An exposed β-strand poses a double chemical problem: its backbone needs hydrogen-bond partners, while the mixed nonpolar and charged side chains around it need a complementary surface. Here the strand belongs to a Rickettsia protein containing a pili assembly chaperone N-terminal domain, and its partner is a 73-residue minibinder. All structures and effects on binding are computed, not measured.

Target sequence: MPVNIEISENNKIATMTVQNNDYTPKKFQLLLLKRVYENGTEEYKETTDLIATPVTFTLHGGKTQLIQLALKNTQNFSTRAKDYRIIVRELPCRVKIENNISSTVNLVVQHSIPITISR

Starting design: FHLNEQLSPGYFVFGEFDEKTNTLEIKVIKSIDGKPDFDGPYSIVYVNVENPDVDELYEQTLAIGREVMEKYL

Co-folded model of the target and the binder:
Amino acid sequence: MPVNIEISENNKIATMTVQNNDYTPKKFQLLLLKRVYENGTEEYKETTDLIATPVTFTLHGGKTQLIQLALKNTQNFSTRAKDYRIIVRELPCRVKIENNISSTVNLVVQHSIPITISR
Amino acid sequence: FHLNEQLSPGYFVFGEFDEKTNTLEIKVIKSIDGKPDFDGPYSIVYVNVENPDVDELYEQTLAIGREVMEKYL
Repeated sequence: MPVNIEISENNKIATMTVQNNDYTPKKFQLLLLKRVYENGTEEYKETTDLIATPVTFTLHGGKTQLIQLALKNTQNFSTRAKDYRIIVRELPCRVKIENNISSTVNLVVQHSIPITISR
Repeated sequence: FHLNEQLSPGYFVFGEFDEKTNTLEIKVIKSIDGKPDFDGPYSIVYVNVENPDVDELYEQTLAIGREVMEKYL
């Protein structure tokens, strides 16, 4: 899992990889978020300032998916800090656990990774 | 329910239960200089827990937090 993603203002493109470290197939969804200031508090909202390709995909065990990230808007001078994040959401494959009905059956695991726009 | 606990020298776990949605939110965040690094990468797990007691929420937060730390971090 990458710890930080940098996108150059000059190139406006970066890549990252997502790997399925499990043995079972996993479905992934990617979300791009921007830090906004609303009602005196900071929060993250979905943004179109960045695009990711692909945004949904399935990985079999041990496989890796290359993700291309692109900066769509270049006029974000007020965001020198890490104002953007990408959410890598792992969706469990639907598995019928024999006679095991657990309140934790609907686990959604997300990884939130900061994106830095370098000048 | 709110839990803030250091799982290991390198990681904190945060647990918060929302009674309105019956959802336990668990965050596992790196420790830098003895403080959680909210600006860095972190992992989040959402768990639906019906009619929980505090001991169950505590144990689930720690158990799931350790699983995430060991599996993904």

In the starting model, binder Tyr42, Ile44 and Tyr46, on strand 4, pair backbone to backbone with target Ser112, Gln110 and Val108. The preceding loop and helix 1 add packing and salt bridges, from binder Asp39 to target Arg35 and from binder Lys71 to target Asp22. Each candidate carries substitutions in the binder and is built from, and compared with, the best design so far.

The first candidate combines Pro41Phe and Tyr42Gln. The loop proline rests against target Val3 and Pro114, and the tyrosine against Ser112. The predicted consequence for complex formation is negligible, so the starting design stands. Phe41 meets target Val3, His111 and Ile113, and Gln42 keeps the backbone bond, which needs no particular side chain. Lost pairing at binder Tyr46 may offset any new packing.

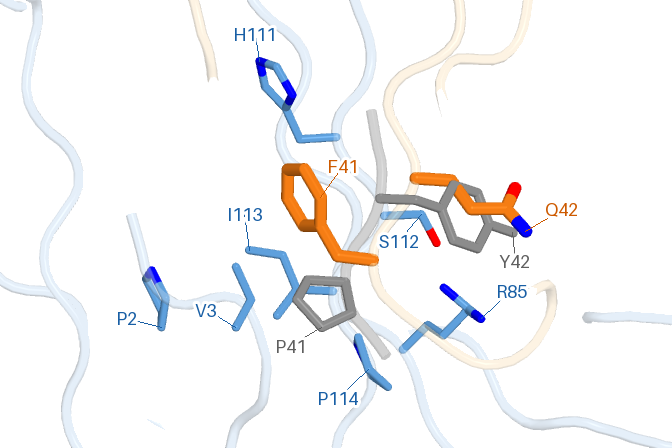
Pro41Phe and Tyr42Gln near target Val3, His111, Ser112 and Ile113, with old side chains gray, new ones orange and target residues blue. Here and below, any dashes link polar atoms that lie close in one sampled model; the text follows the consensus of the predictions, so the two can differ.

Ser43Ile replaces a strand 4 serine that hydrogen-bonds to target His111. Once it is introduced, the design is predicted to bind more tightly, and it is carried forward. Ile43 lies against the same histidine, suggesting that covering the ring is worth more than a polar bond to it. Isoleucine's preference for β-strands may also help.

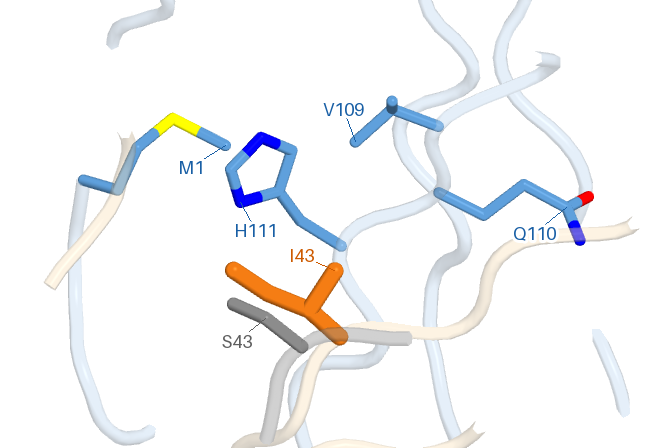
Ser43Ile beside target Val109, Gln110 and His111.

Pro41Ile and Ile64Met alter the loop proline, now touching target Val3, Ile113 and Pro114, and a helix 1 isoleucine touching target Ile97 and Leu107. Together they greatly weaken predicted binding and are discarded. The binder cannot be placed reliably on the target, so there are no contacts to explain the loss or assign it to either substitution.

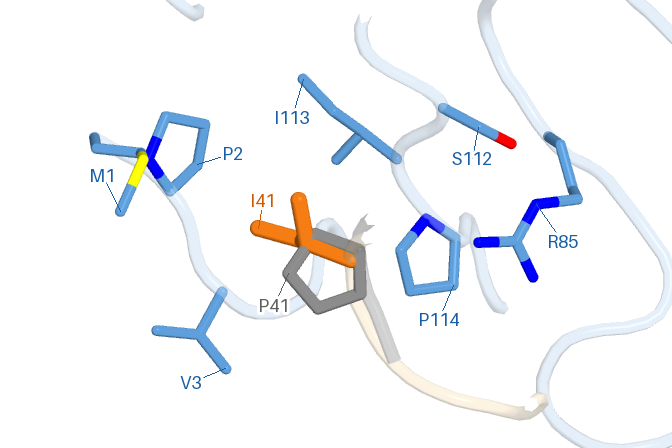
Pro41Ile with target Val3, Ile113 and Pro114.

Tyr42Asn and Tyr46Gly remove strand 4 rings that lie against target Arg85 and Ser112, and against Gln110, respectively. The prediction here is that binding is flat, and neither is kept. Asn42 retains the backbone bond, Gly46 only grazes the target, and binder Val47 gains contact with target Leu107. Neither ring appears essential in this background.

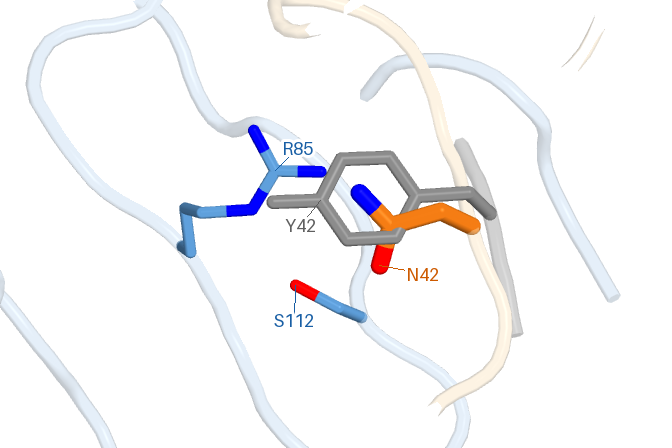
Tyr42Asn beside target Arg85 and Ser112.

Tyr42Leu and Ile44Ser change strand residues whose side chains both contact target Ser112. If they are applied, binding is expected to stay level, so the design is left as it is. Both positions keep their backbone bonds, Leu42 still touches target Ser112, and binder Tyr46 pairs again with target Val108. This face of the strand seems to work mainly through its backbone.

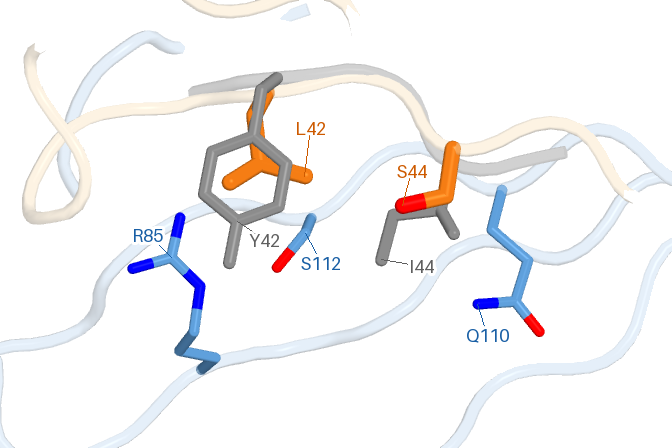
Tyr42Leu and Ile44Ser with target Arg85, Gln110 and Ser112.

Tyr42Lys and Glu67Lys replace the tyrosine next to target Arg85 and Ser112 and a helix glutamate touching target Val95. If they go ahead, the best design so far is matched in predicted binding, and it keeps its place. Lys42 preserves the backbone bond despite bringing like charge near target Arg85, and Lys67 still meets Val95. Flexible lysines may turn their charges toward solvent.

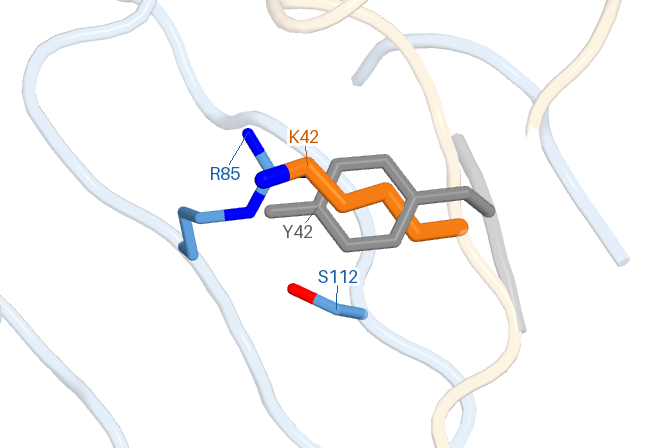
Tyr42Lys beside target Arg85 and Ser112.

Val45Ala shortens a strand residue touching target Leu107 and Val109, while Glu67Tyr replaces the glutamate on target Val95. The computed consequence is a large gain in complex formation, and both are carried forward. Tyr67 spans target Val95, Ile97 and Leu107, Ala45 makes little contact, and binder Tyr46 regains its pairing with target Val108. An aromatic ring plausibly suits this nonpolar patch better than glutamate or lysine, and alanine may let the strands settle together, but their contributions are not separated.

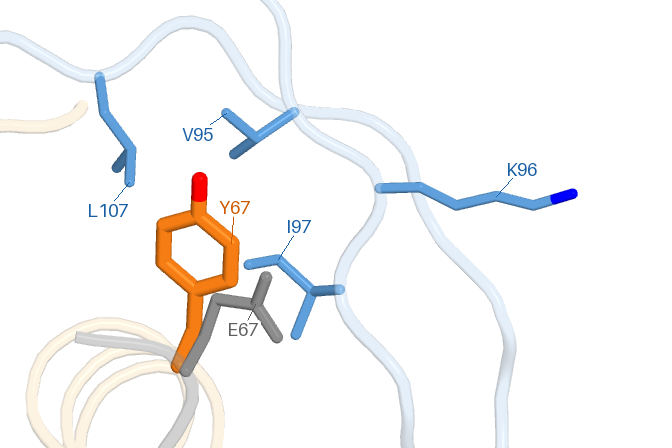
Glu67Tyr with target Val95, Ile97 and Leu107.

Lys71Arg exchanges the helix residue that forms a salt bridge with target Asp22. Once it is introduced, modelled binding is neither tighter nor weaker, and lysine stays. Arginine makes the same bridge, so either positive group appears to serve.

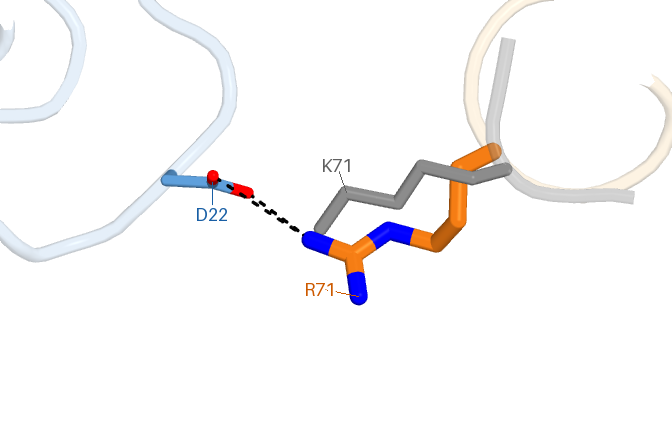
Lys71Arg opposite target Asp22.

Asp39Gln and Ile44Tyr replace the loop aspartate bridging to target Arg35 and the strand isoleucine paired with target Gln110. The combination weakens predicted binding and is dropped. Gln39 offers Arg35 only a neutral hydrogen bond, while Tyr44 adds a hydrogen bond to target Gln110 and packs against it and Ser112. The missing salt bridge may be responsible, although binder Tyr46 also loses contact with target Gln110, and binder Phe38 its backbone bond to target Arg85.

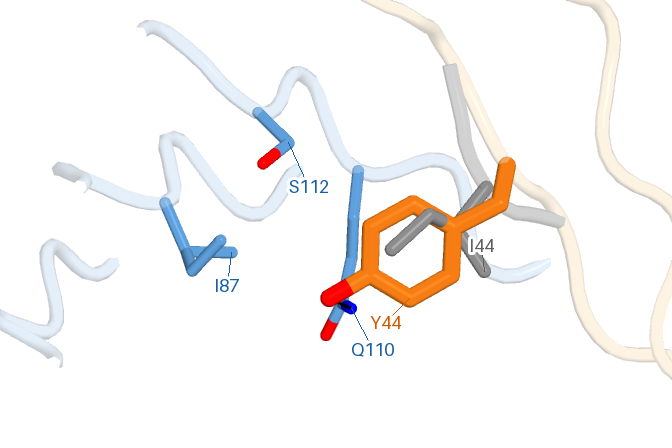
Ile44Tyr with target Ile87, Gln110 and Ser112.

Tyr46Phe and Val47Ala trim strand residues lying against target Val108 and Gln110, and against Val105, respectively. The prediction is unchanged binding, and neither is adopted. Phe46 reproduces the tyrosine's contacts, suggesting that the hydroxyl is dispensable. Ala47 scarcely reaches the target, at no evident cost.

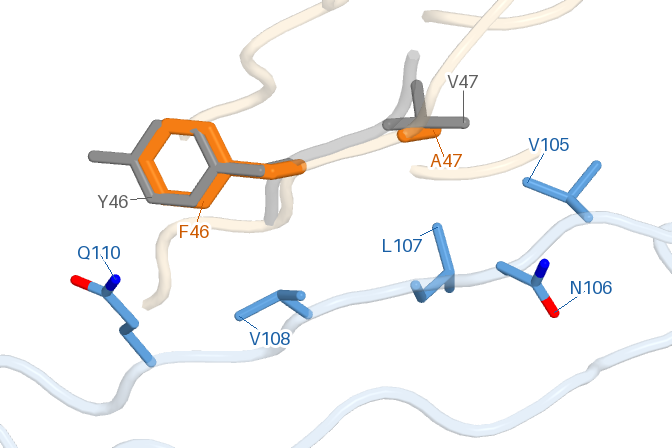
Tyr46Phe and Val47Ala along target Val105, Leu107, Val108 and Gln110.

Ile43Leu and Val47Asn alter the strand's contacts with target His111 and Val105. If they are applied, binding is expected to hold steady, so they are not retained. Leu43 still covers the histidine, and Asn47 touches target Val105 and Leu107. A similarly sized nonpolar side chain apparently suffices at position 43.

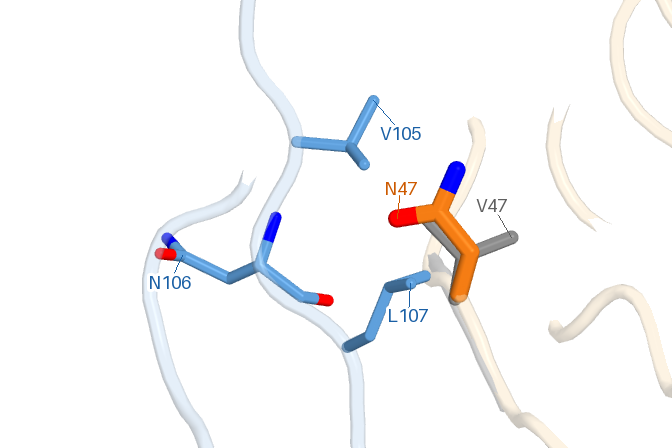
Val47Asn near target Val105, Asn106 and Leu107.

Phe38Met changes a loop residue whose backbone hydrogen-bonds to target Arg85. If it goes ahead, the candidate is predicted only to equal the best design so far, which stands. Met38 merely brushes that arginine, implying that the bond contributes little.

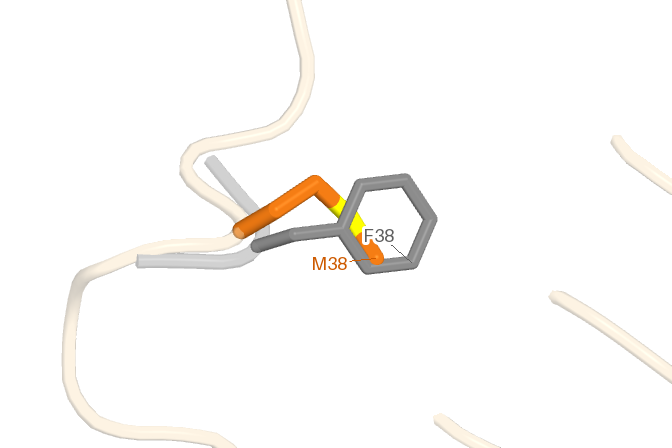
Phe38Met, with no target residue close enough to be drawn.

Glu59Ile and Ile64Trp both fall in helix 1, where the glutamate skims target Asn99 and Ile101 and the isoleucine sits on target Ile97 and Leu107. The predicted consequence for complex formation is a large loss, and both are rejected. Ile59 has no persistent target contact, while Trp64 meets target Val95, Val105 and Leu107 but not Ile97. The indole may be too bulky for the existing fit, though losing the glutamate could also matter.

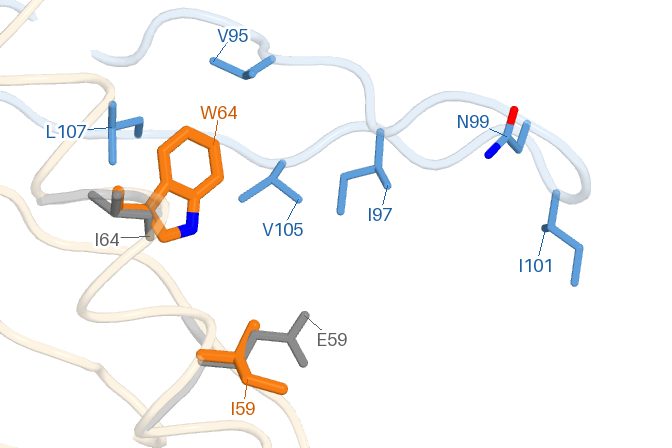
Ile64Trp and Glu59Ile with target Val95, Ile97, Asn99, Ile101, Val105 and Leu107.

Ile43Ser returns the strand residue covering target His111 to its original identity. Once it is introduced, the design becomes a weaker predicted binder, so isoleucine stays. Ser43 recovers its hydrogen bond to the histidine, and binder Tyr72 gains one to target Lys26, but these apparently do not make up for the packing. The same preference thus holds in a second background.

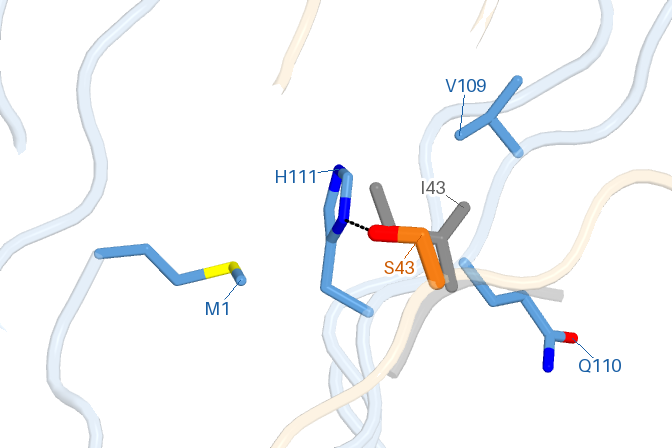
Ile43Ser beside target Val109, Gln110 and His111.

Tyr46Lys and Ile64Val replace the strand ring on target Val108 and Gln110 and the helix isoleucine on target Ile97 and Leu107. They leave computed binding as it is and are not carried forward. Lys46 keeps the backbone pairing without the packing, and Val64 makes only light contact. A slightly smaller residue therefore seems tolerable at position 64.

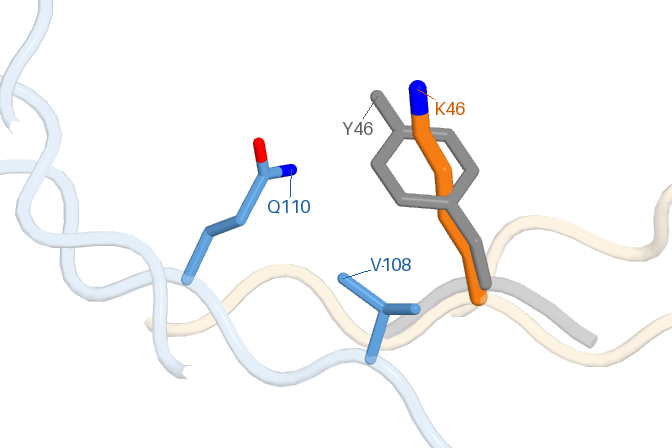
Tyr46Lys near target Val108 and Gln110.

Ala45Gly and Ile64Met change a strand alanine that just reaches target Val108 and, again, the isoleucine on target Ile97 and Leu107. The prediction is that binding is down, and the pair is set aside. Met64 extends its contacts to target Val95 and Val105, Gly45 makes little contact, and binder Tyr46 loses its packing against target Val108. Glycine may loosen the strand, or methionine may fit poorly despite its wider reach.

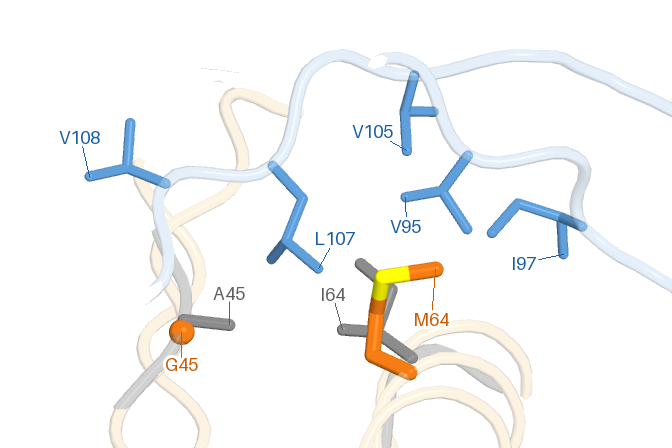
Ile64Met and Ala45Gly with target Val95, Ile97, Val105, Leu107 and Val108.

Gln60Leu and Met69Ile lie in helix 1, where the glutamine grazes target Val105 and the methionine has no consistent target contact. If they go ahead, the best design so far is predicted to be outperformed, and both are kept. Neither new residue touches the target steadily, so contacts do not explain the gain. Stabilization of the binder's own fold is one possibility.

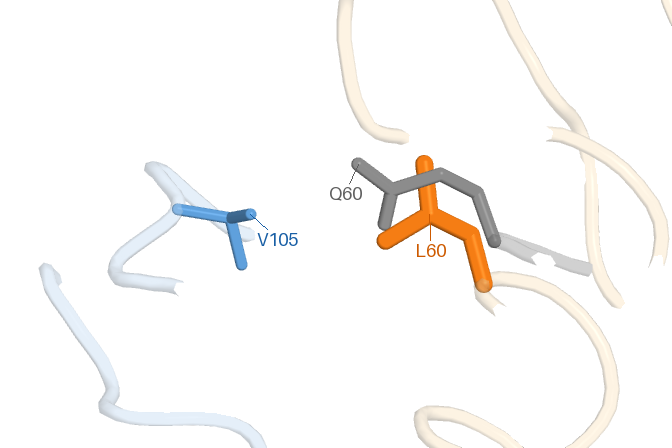
Gln60Leu with target Val105.

The overall best design carries Ser43Ile, Val45Ala, Gln60Leu, Glu67Tyr and Met69Ile. Its interface is modelled with confidence, and its predicted binding is far better than that of the starting design.

Final design: FHLNEQLSPGYFVFGEFDEKTNTLEIKVIKSIDGKPDFDGPYIIAYVNVENPDVDELYELTLAIGRYVIEKYL

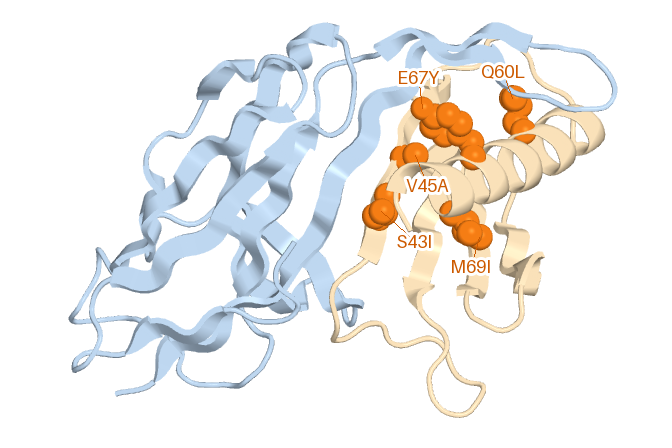
The final complex, with the target pale blue, the binder pale orange and side chains that differ from the start as orange spheres.

The predictions favor a binder that pairs its backbone at positions 42, 44 and 46 with target Ser112, Gln110 and Val108, with considerable freedom in those side chains. They favor isoleucine or leucine at 43 over target His111, the only gain traced to a single substitution. They also favor alanine at 45 together with tyrosine at 67, whose ring covers target Val95, Ile97 and Leu107, and the pair Leu60 and Ile69, outside direct contact. Around this core, the best model keeps Asp39 opposite target Arg35, a positive residue at 71 opposite target Asp22, Pro41 on target Val3 and Pro114, and the never-varied Tyr72 against target Glu90, Val109 and His111.

Position 64 appears best served by a compact, β-branched isoleucine or valine. The predictions disfavor serine at 43 and, on the less certain evidence of paired substitutions, methionine or tryptophan at 64, isoleucine at 41 or 59, glycine at 45, and a neutral residue at 39 combined with tyrosine at 44.